# Fitting a minibinder to a recombinase catalytic domain

The surface this binder covers is mostly helical, with nonpolar side chains lying among polar and charged ones. It belongs to a resolvase/invertase-type recombinase catalytic domain-containing protein from Bacillota. The binder is a helical minibinder of 89 residues.

Target sequence: MAKTKILVLVKANPSPFAKEVLQYQEKLIRENIDLSKVTLCGTYRFIGKELNFNSFKESCIIQKIRARSIDQIMIISKNIISSDISVCNDFEYFCNHYGVDLIELSSLFQVMNEIIRILR

Starting binder sequence: MTEEERFKKIEKKAVKNAEKVLKKHLPELKEAAKTGDPDDLFDALYEVFVIYDEEGFAEFFDNANLKDVVKFMKTAKKFLKKEMKKEKQ

This is the structural model for those sequences.
């Protein structure tokens, strides 16, 4: 039985601790996968405020999506794609066109958004 | 002592000290929340609990699974709601 091919995407803002933050986000995502059922095709670590859609065209991520070489992209939150929801939806539509599901860790995402609303 | 019992002690210590640490770092957390991006808040909370670790939170996060982290963050939410209510009075 062929394993589901996944790609992990993590992002942190620039800081002296950005690498540690990325490692922790990756740990949380990995705890949500069953390695007996999935093949981890790669982990892409990004340091920046948001991903640039033009950078995706030049990136290995876009090439893997177009090649139909992965089944899922796992992320903490769609916000790492863009703060503009229409851009996030366009990216998800692009992924789905090539048979790639964009998977969020929804329970953690929900709690973080609840905290943001409290602090704003 | 079993691993489960050891983790419960680590978790209890983290919860006990969380309100104090969240209150201390409230300005940094409010700043991180301004963008509305949950990744910015994750970065700030990691910095507060793991990097600055004055109370042993790193041990909790090293041993916690995702369910444990979500539970802890729900508790942190309650403490932060309490602190924000105090500021408005």
């Amino acid at each position: 039985m062929a394993k589901t091919k996944i790609l992990v995407l993590v992002k942190a803002n620039p800081s002296p601790f950005a690498k540690e933050v990325l490692q922790y986000q990756e740990k949380l995502i990995r705890e949500n996968i069953d390695l007996s059922k999935v093949t981890l095709c790669g982990t892409y670590r990004f340091i920046g405020k948001e991903l640039n859609f033009n950078s995706f065209k030049e990136s290995c991520i876009i090439q893997k999506i177009r090649a139909r070489s992965i089944d899922q992209i796992m992320i903490i939150s769609k916000n790492i794609i863009s703060s503009d929801i229409s851009v996030c939806n366009d990216f998800e539509y692009f992924c789905n066109h090539y048979g790639v599901d964009l998977i969020e860790l929804s329970s953690l995402f929900q709690v973080m958004n609840e905290i943001i609303r409290i602090l704003r | 002592m079993t691993e489960e019992e050891r983790f419960k002690k680590i978790e209890k210590k983290a919860v006990k000290n969380a309100e104090k640490v969240l209150k201390k770092h409230l300005p940094e957390l409010k700043e991180a929340a301004k963008t509305g991006d949950p990744d910015d808040l994750f970065d700030a909370l990691y910095e507060v609990f793991v990097i600055y670790d004055e109370e042993g939170f790193a041990e909790f996060f090293d041993n916690a699974n995702l369910k444990d982290v979500v539970k802890f963050m729900k508790t942190a939410k309650k403490f932060l709601k309490k602190e924000m209510k105090k500021e408005k009075q």

All structures and outcomes here come from computed predictions, not from measurements. Each trial modifies the best design so far and is compared with it. Substitutions are always in the binder.

## Trial 1: P38→S

Binder P38, in helix 2, rests against target N79, F109, M112 and I116. True or false: P38→S weakens binding?

Prediction: False; modelled binding barely shifts. Serine keeps only the contact with target F109, which suggests that the proline's wider packing is dispensable. The starting design stays.

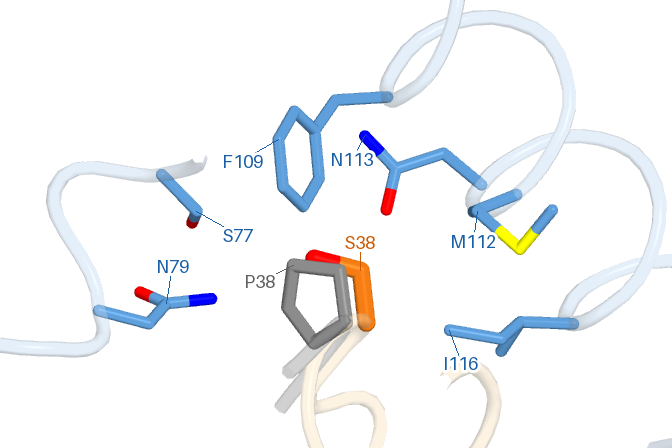
P38→S near target N79, F109, M112 and I116, with the old side chain gray, the new one orange and target residues blue. These views use one predicted model apiece and draw its polar contacts as dashes; the discussion ignores those that don't recur across predictions.

## Trial 2: L26→F and K74→R

Binder L26 in helix 1 grazes target L119, while binder K74 in helix 4 lies against target V111. Up, down or flat: binding after L26→F and K74→R?

Prediction: Flat, as computed. Phenylalanine meets target L119 more fully and arginine keeps V111, but binder L80 loses target L119 and binder Y46 loses target Y24. Gains and losses may cancel, and neither substitution is kept.

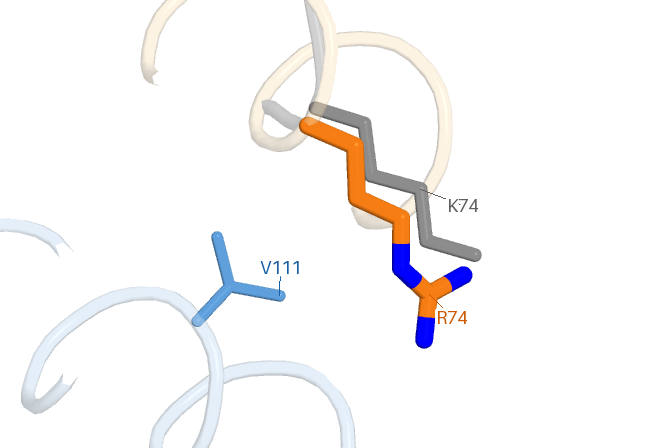
K74→R beside target V111.

## Trial 3: D39→M

Binder D39, in helix 2, touches target K11. With D39→M, would the complex be more or less stable?

Prediction: More stable in the model. Methionine settles against target I80 and F109 instead, so an uncharged side chain probably suits this partly nonpolar spot better than an acid does. D39→M is carried forward.

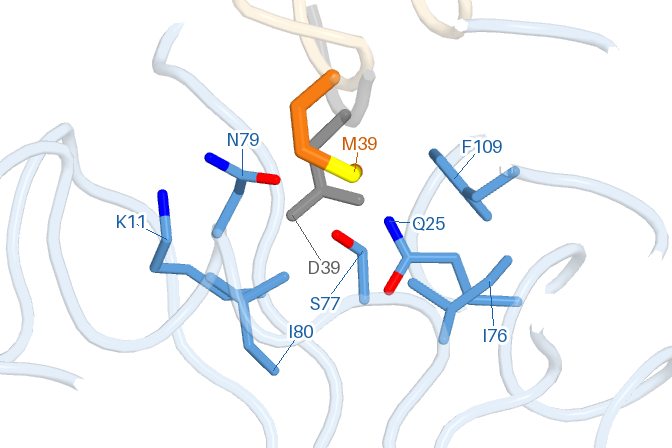
D39→M among target K11, I80 and F109.

## Trial 4: F61→D

Binder F61, in helix 3, leans on target Y24 and hydrogen-bonds through its backbone to target K27. What would you expect from F61→D?

Prediction: Expect much weaker binding. No reliable bound arrangement emerges, plausibly because a small, charged side chain cannot replace an aromatic ring against tyrosine. F61 stays.

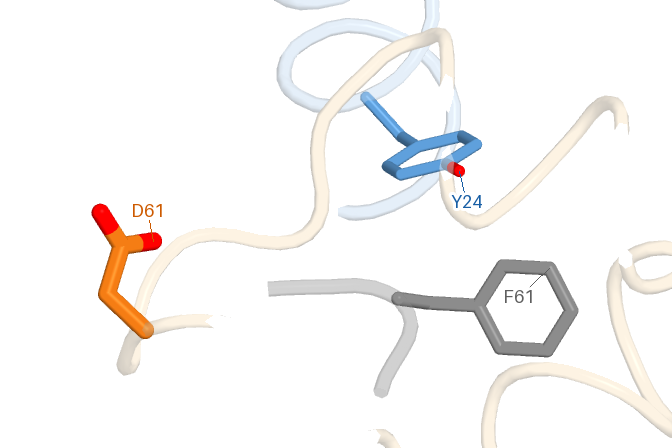
F61→D beside target Y24, overlaid on the earlier design's pose.

## Trial 5: V69→P

Binder V69, in helix 4, only brushes target Y24, L28 and L108. Is V69→P likely to harm binding?

Prediction: Yes, the predicted harm is large, and the binder's placement becomes uncertain. Proline lacks the backbone hydrogen that helical bonding needs, so it may distort a helix that supplies much of the interface. V69 stays.

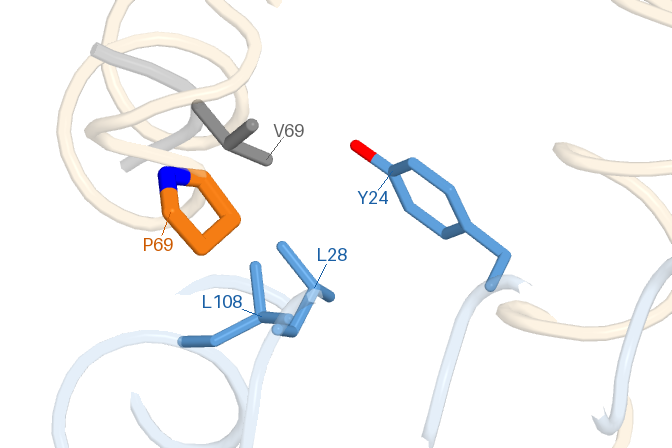
V69→P near target Y24, L28 and L108, overlaid on the earlier design's pose.

## Trial 6: L80→E

Binder L80, further along helix 4, sits against target L119. True or false: L80→E makes a weaker binder?

Prediction: True, predicted binding is far weaker, with no dependable model of the complex. The likely cost is putting a charge where leucine met leucine. L80 is retained.

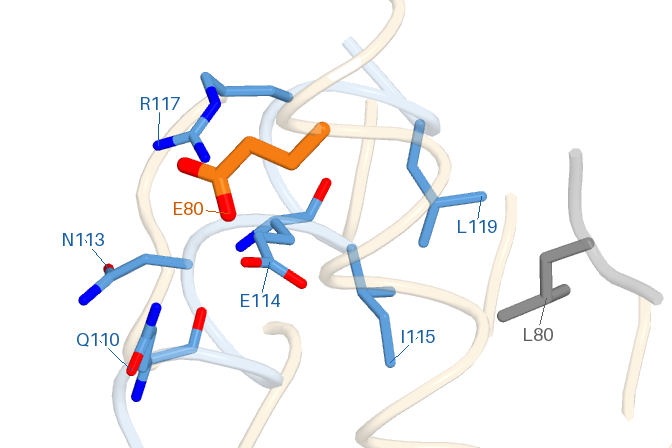
L80→E near target E114, I115 and L119, overlaid on the earlier design's pose.

## Trial 7: K30→Q and L41→D

Binder K30 in helix 1 touches target L119, and binder L41 in helix 2 meets target M112, I115 and I116. Does binding go up, go down or stay flat after K30→Q and L41→D?

Prediction: Computed binding stays flat. Glutamine just skims target L119, while aspartate still reaches M112 and I116. The contacts do not explain why a charge is tolerated among these nonpolar neighbours. The pair is not kept.

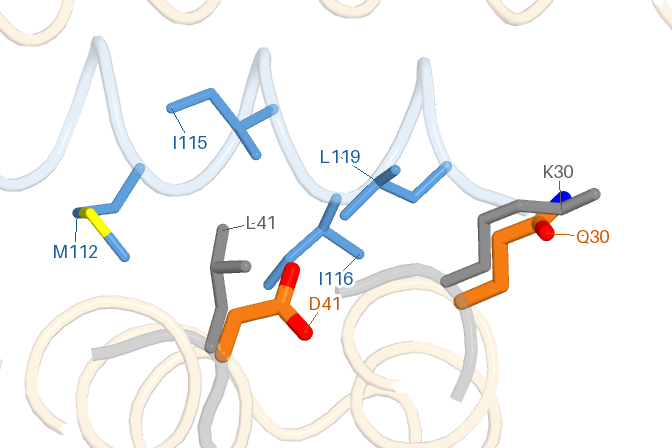
L41→D and K30→Q with target M112, I115, I116 and L119.

## Trial 8: A33→R

Binder A33, in helix 1, contacts target I116 and L119. Would A33→R leave the complex more or less stable?

Prediction: Far less stable, as modelled, with no trustworthy placement on the target. A long, charged arginine probably cannot fit where a methyl group meets the target helix. A33 stays.

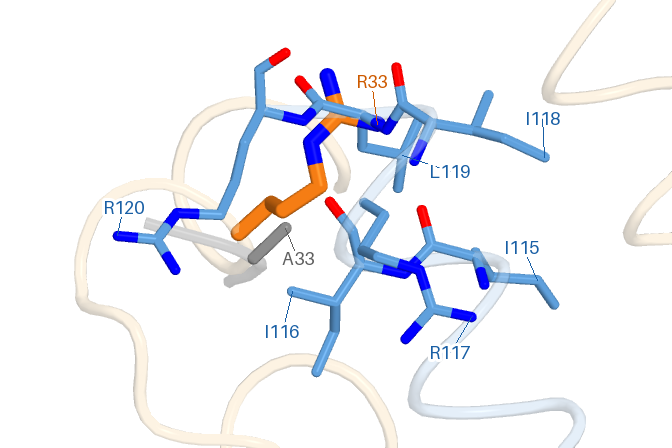
A33→R near target I116, L119 and R120, overlaid on the earlier design's pose.

## Trial 9: F42→M

In the best design so far, binder F42 in helix 2 touches target V21, Y24, Q25, L108 and F109. What should you expect from F42→M?

Prediction: Expect weaker binding. Methionine reaches only target L108 and M112. The broad ring seems to bridge two target helices in a way the slimmer chain does not, and F42 is retained.

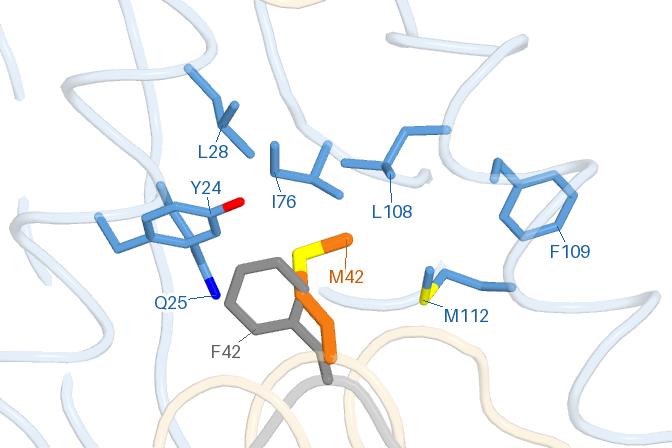
F42→M among target Y24, Q25, L108, F109 and M112.

## Trial 10: M39→T

Binder M39, in helix 2, lies against target I80 and F109. Is M39→T likely to be harmful?

Prediction: Yes, computed binding weakens. Threonine keeps target F109 but loses I80. Its short, branched side chain apparently gives up packing without gaining a hydrogen bond in return. M39 stays.

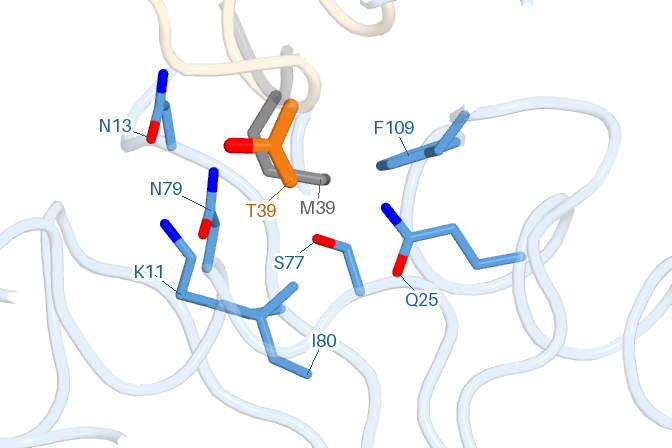
M39→T near target N79, I80 and F109.

## Trial 11: P38→S and L41→V

In binder helix 2, P38 now touches target N79, F109, N113 and I116, while binder L41 meets target M112, I115 and I116. True or false: P38→S with L41→V weakens binding?

Prediction: False, predicted binding strengthens. Serine contacts target F109 and M112, and valine contacts I115 and I116. Nearby, binder D37 gains a salt bridge to target K49, and binder F42 regains target M112. The smaller side chains may let the helix settle differently. P38→S alone is neutral in the starting design, but L41→V is never tried alone, so the credit belongs to the pair. Both are carried forward.

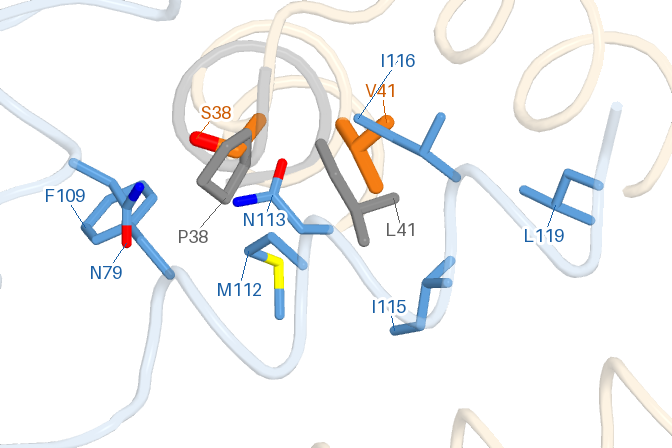
P38→S and L41→V with target F109, M112, I115 and I116.

## Trial 12: K30→V

Binder K30, in helix 1, rests on target L119. Up, down or flat: binding after K30→V?

Prediction: Sharply down in the model, which finds no convincing bound position. Glutamine is tolerated here in trial 7, alongside L41→D, so lost charge is an unlikely explanation. Valine branches close to the backbone and may suit this helix poorly. K30 stays.

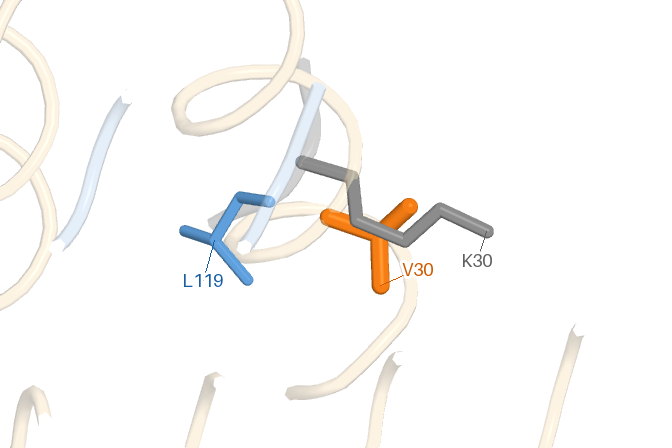
K30→V beside target L119, overlaid on the earlier design's pose.

## Trial 13: D37→E and Y46→N

Binder D37, in a loop, hydrogen-bonds to target N13 and forms a salt bridge with target K49. Binder Y46, in helix 2, covers target F17, V21 and Y24. With D37→E and Y46→N, would the complex be more or less stable?

Prediction: Much less stable by computation, and the binder cannot be placed reliably. Lost aromatic packing, a longer acid that misaligns the loop's bonds, or both could be responsible. Neither substitution is kept.

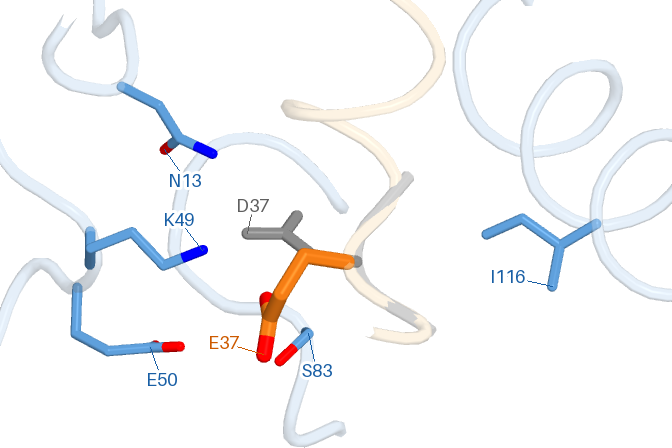
D37→E near target N13, K49 and S83, overlaid on the earlier design's pose.

## Trial 14: D37→S and L80→M

Binder loop residue D37 bonds with target N13 and K49, while binder L80 in helix 4 touches target I115 and L119. What would you expect from D37→S with L80→M?

Prediction: Expect far weaker binding. Methionine keeps the leucine's partners, but serine gives up the aspartate's bonds and only grazes target I116. That points toward position 37, although the paired change cannot establish it. New hydrogen bonds elsewhere apparently fail to compensate, and the pair is dropped.

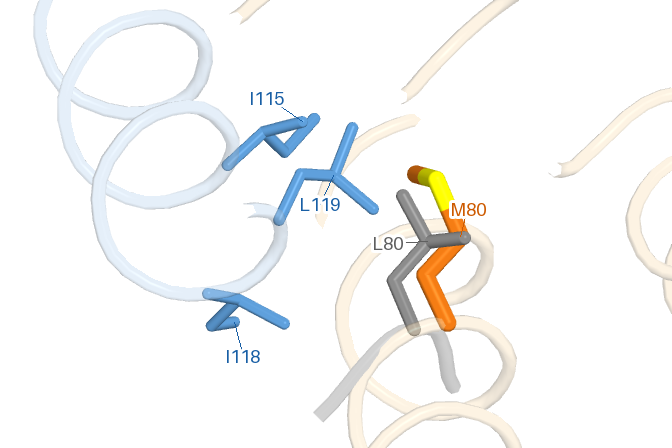
L80→M beside target I115, I118 and L119.

## Trial 15: M39→N

Binder M39, in helix 2, now lies against target A12, N13 and F109. Is M39→N likely to hurt binding?

Prediction: No, a large benefit is predicted. Asparagine stays against target N13 and hydrogen-bonds to the backbone of target N79, while binder V69 gains packing with target L108. A neutral amide may offer a polar fit that aspartate, methionine and threonine lack, though its binder neighbours have changed since aspartate and threonine were modelled. M39→N is carried forward.

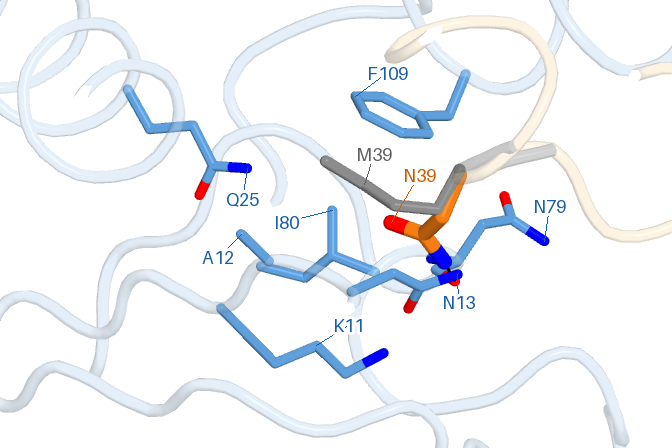
M39→N among target A12, N13, N79 and F109.

## Trial 16: F61→Q

Binder F61, in helix 3, rests on target Y24 and now also hydrogen-bonds to it through the binder backbone. True or false: F61→Q loosens binding?

Prediction: True, modelled binding falls steeply and no clear bound arrangement remains. Since neutral glutamine fares like aspartate, the missing ring is a likelier cause than charge. F61 stays.

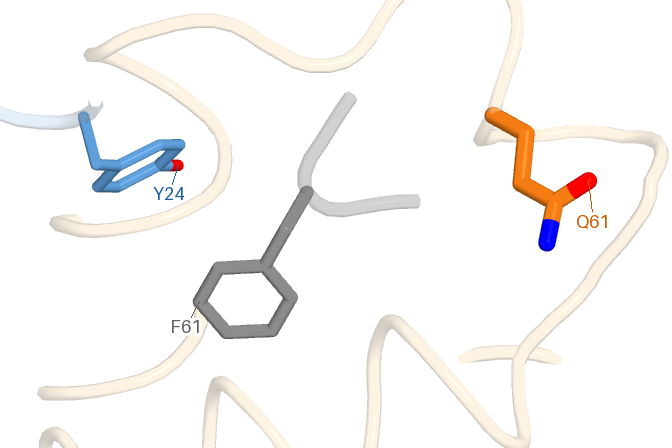
F61→Q beside target Y24, overlaid on the earlier design's pose.

## Trial 17: L66→K

Binder L66, in helix 4, sits among target L28, I76, L105 and S106. Is binding up, down or flat after L66→K?

Prediction: Far down, as computed. Lysine retains only target L105, probably because its charge is unwelcome in this largely nonpolar patch. L66 is retained.

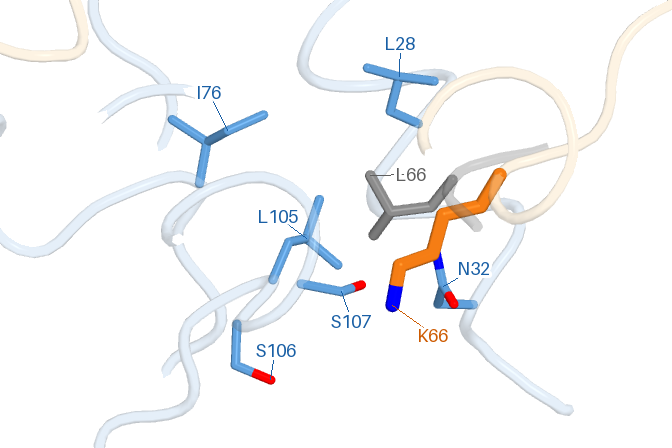
L66→K among target L28, I76, L105 and S106.

## What does this target want from a binder?

The best design overall comes from trial 15. It differs from the start by P38→S, D39→N and L41→V, and its predicted binding is far better.

Final binder sequence: MTEEERFKKIEKKAVKNAEKVLKKHLPELKEAAKTGDSNDVFDALYEVFVIYDEEGFAEFFDNANLKDVVKFMKTAKKFLKKEMKKEKQ

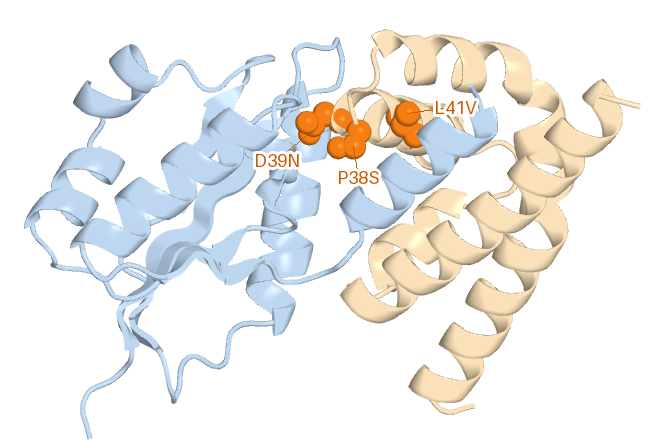
The whole final complex, with the target pale blue, the binder pale orange and the side chains that differ from the start as orange spheres.

The predictions favor a broad nonpolar interface. Binder aromatics F42, Y46 and F61 cover the region around target V21 and Y24, with F42 also reaching target L108, F109 and M112. Binder L66 fills the patch by target L28 and L105, while the binder's small A33 and nonpolar L80 meet the target helix running through I115, I116 and L119.

Beside this packing, the predictions favor well-placed polar groups: asparagine at binder position 39, bonding to the backbone of target N79, and probably aspartate at 37, bonding to target N13. Serine at binder position 38 and valine at 41 are favored as a pair.

In the binder, they argue against replacing the rings at 42 and 61, putting a charge at 66 or 80, and introducing arginine at 33, valine at 30 or proline at 69.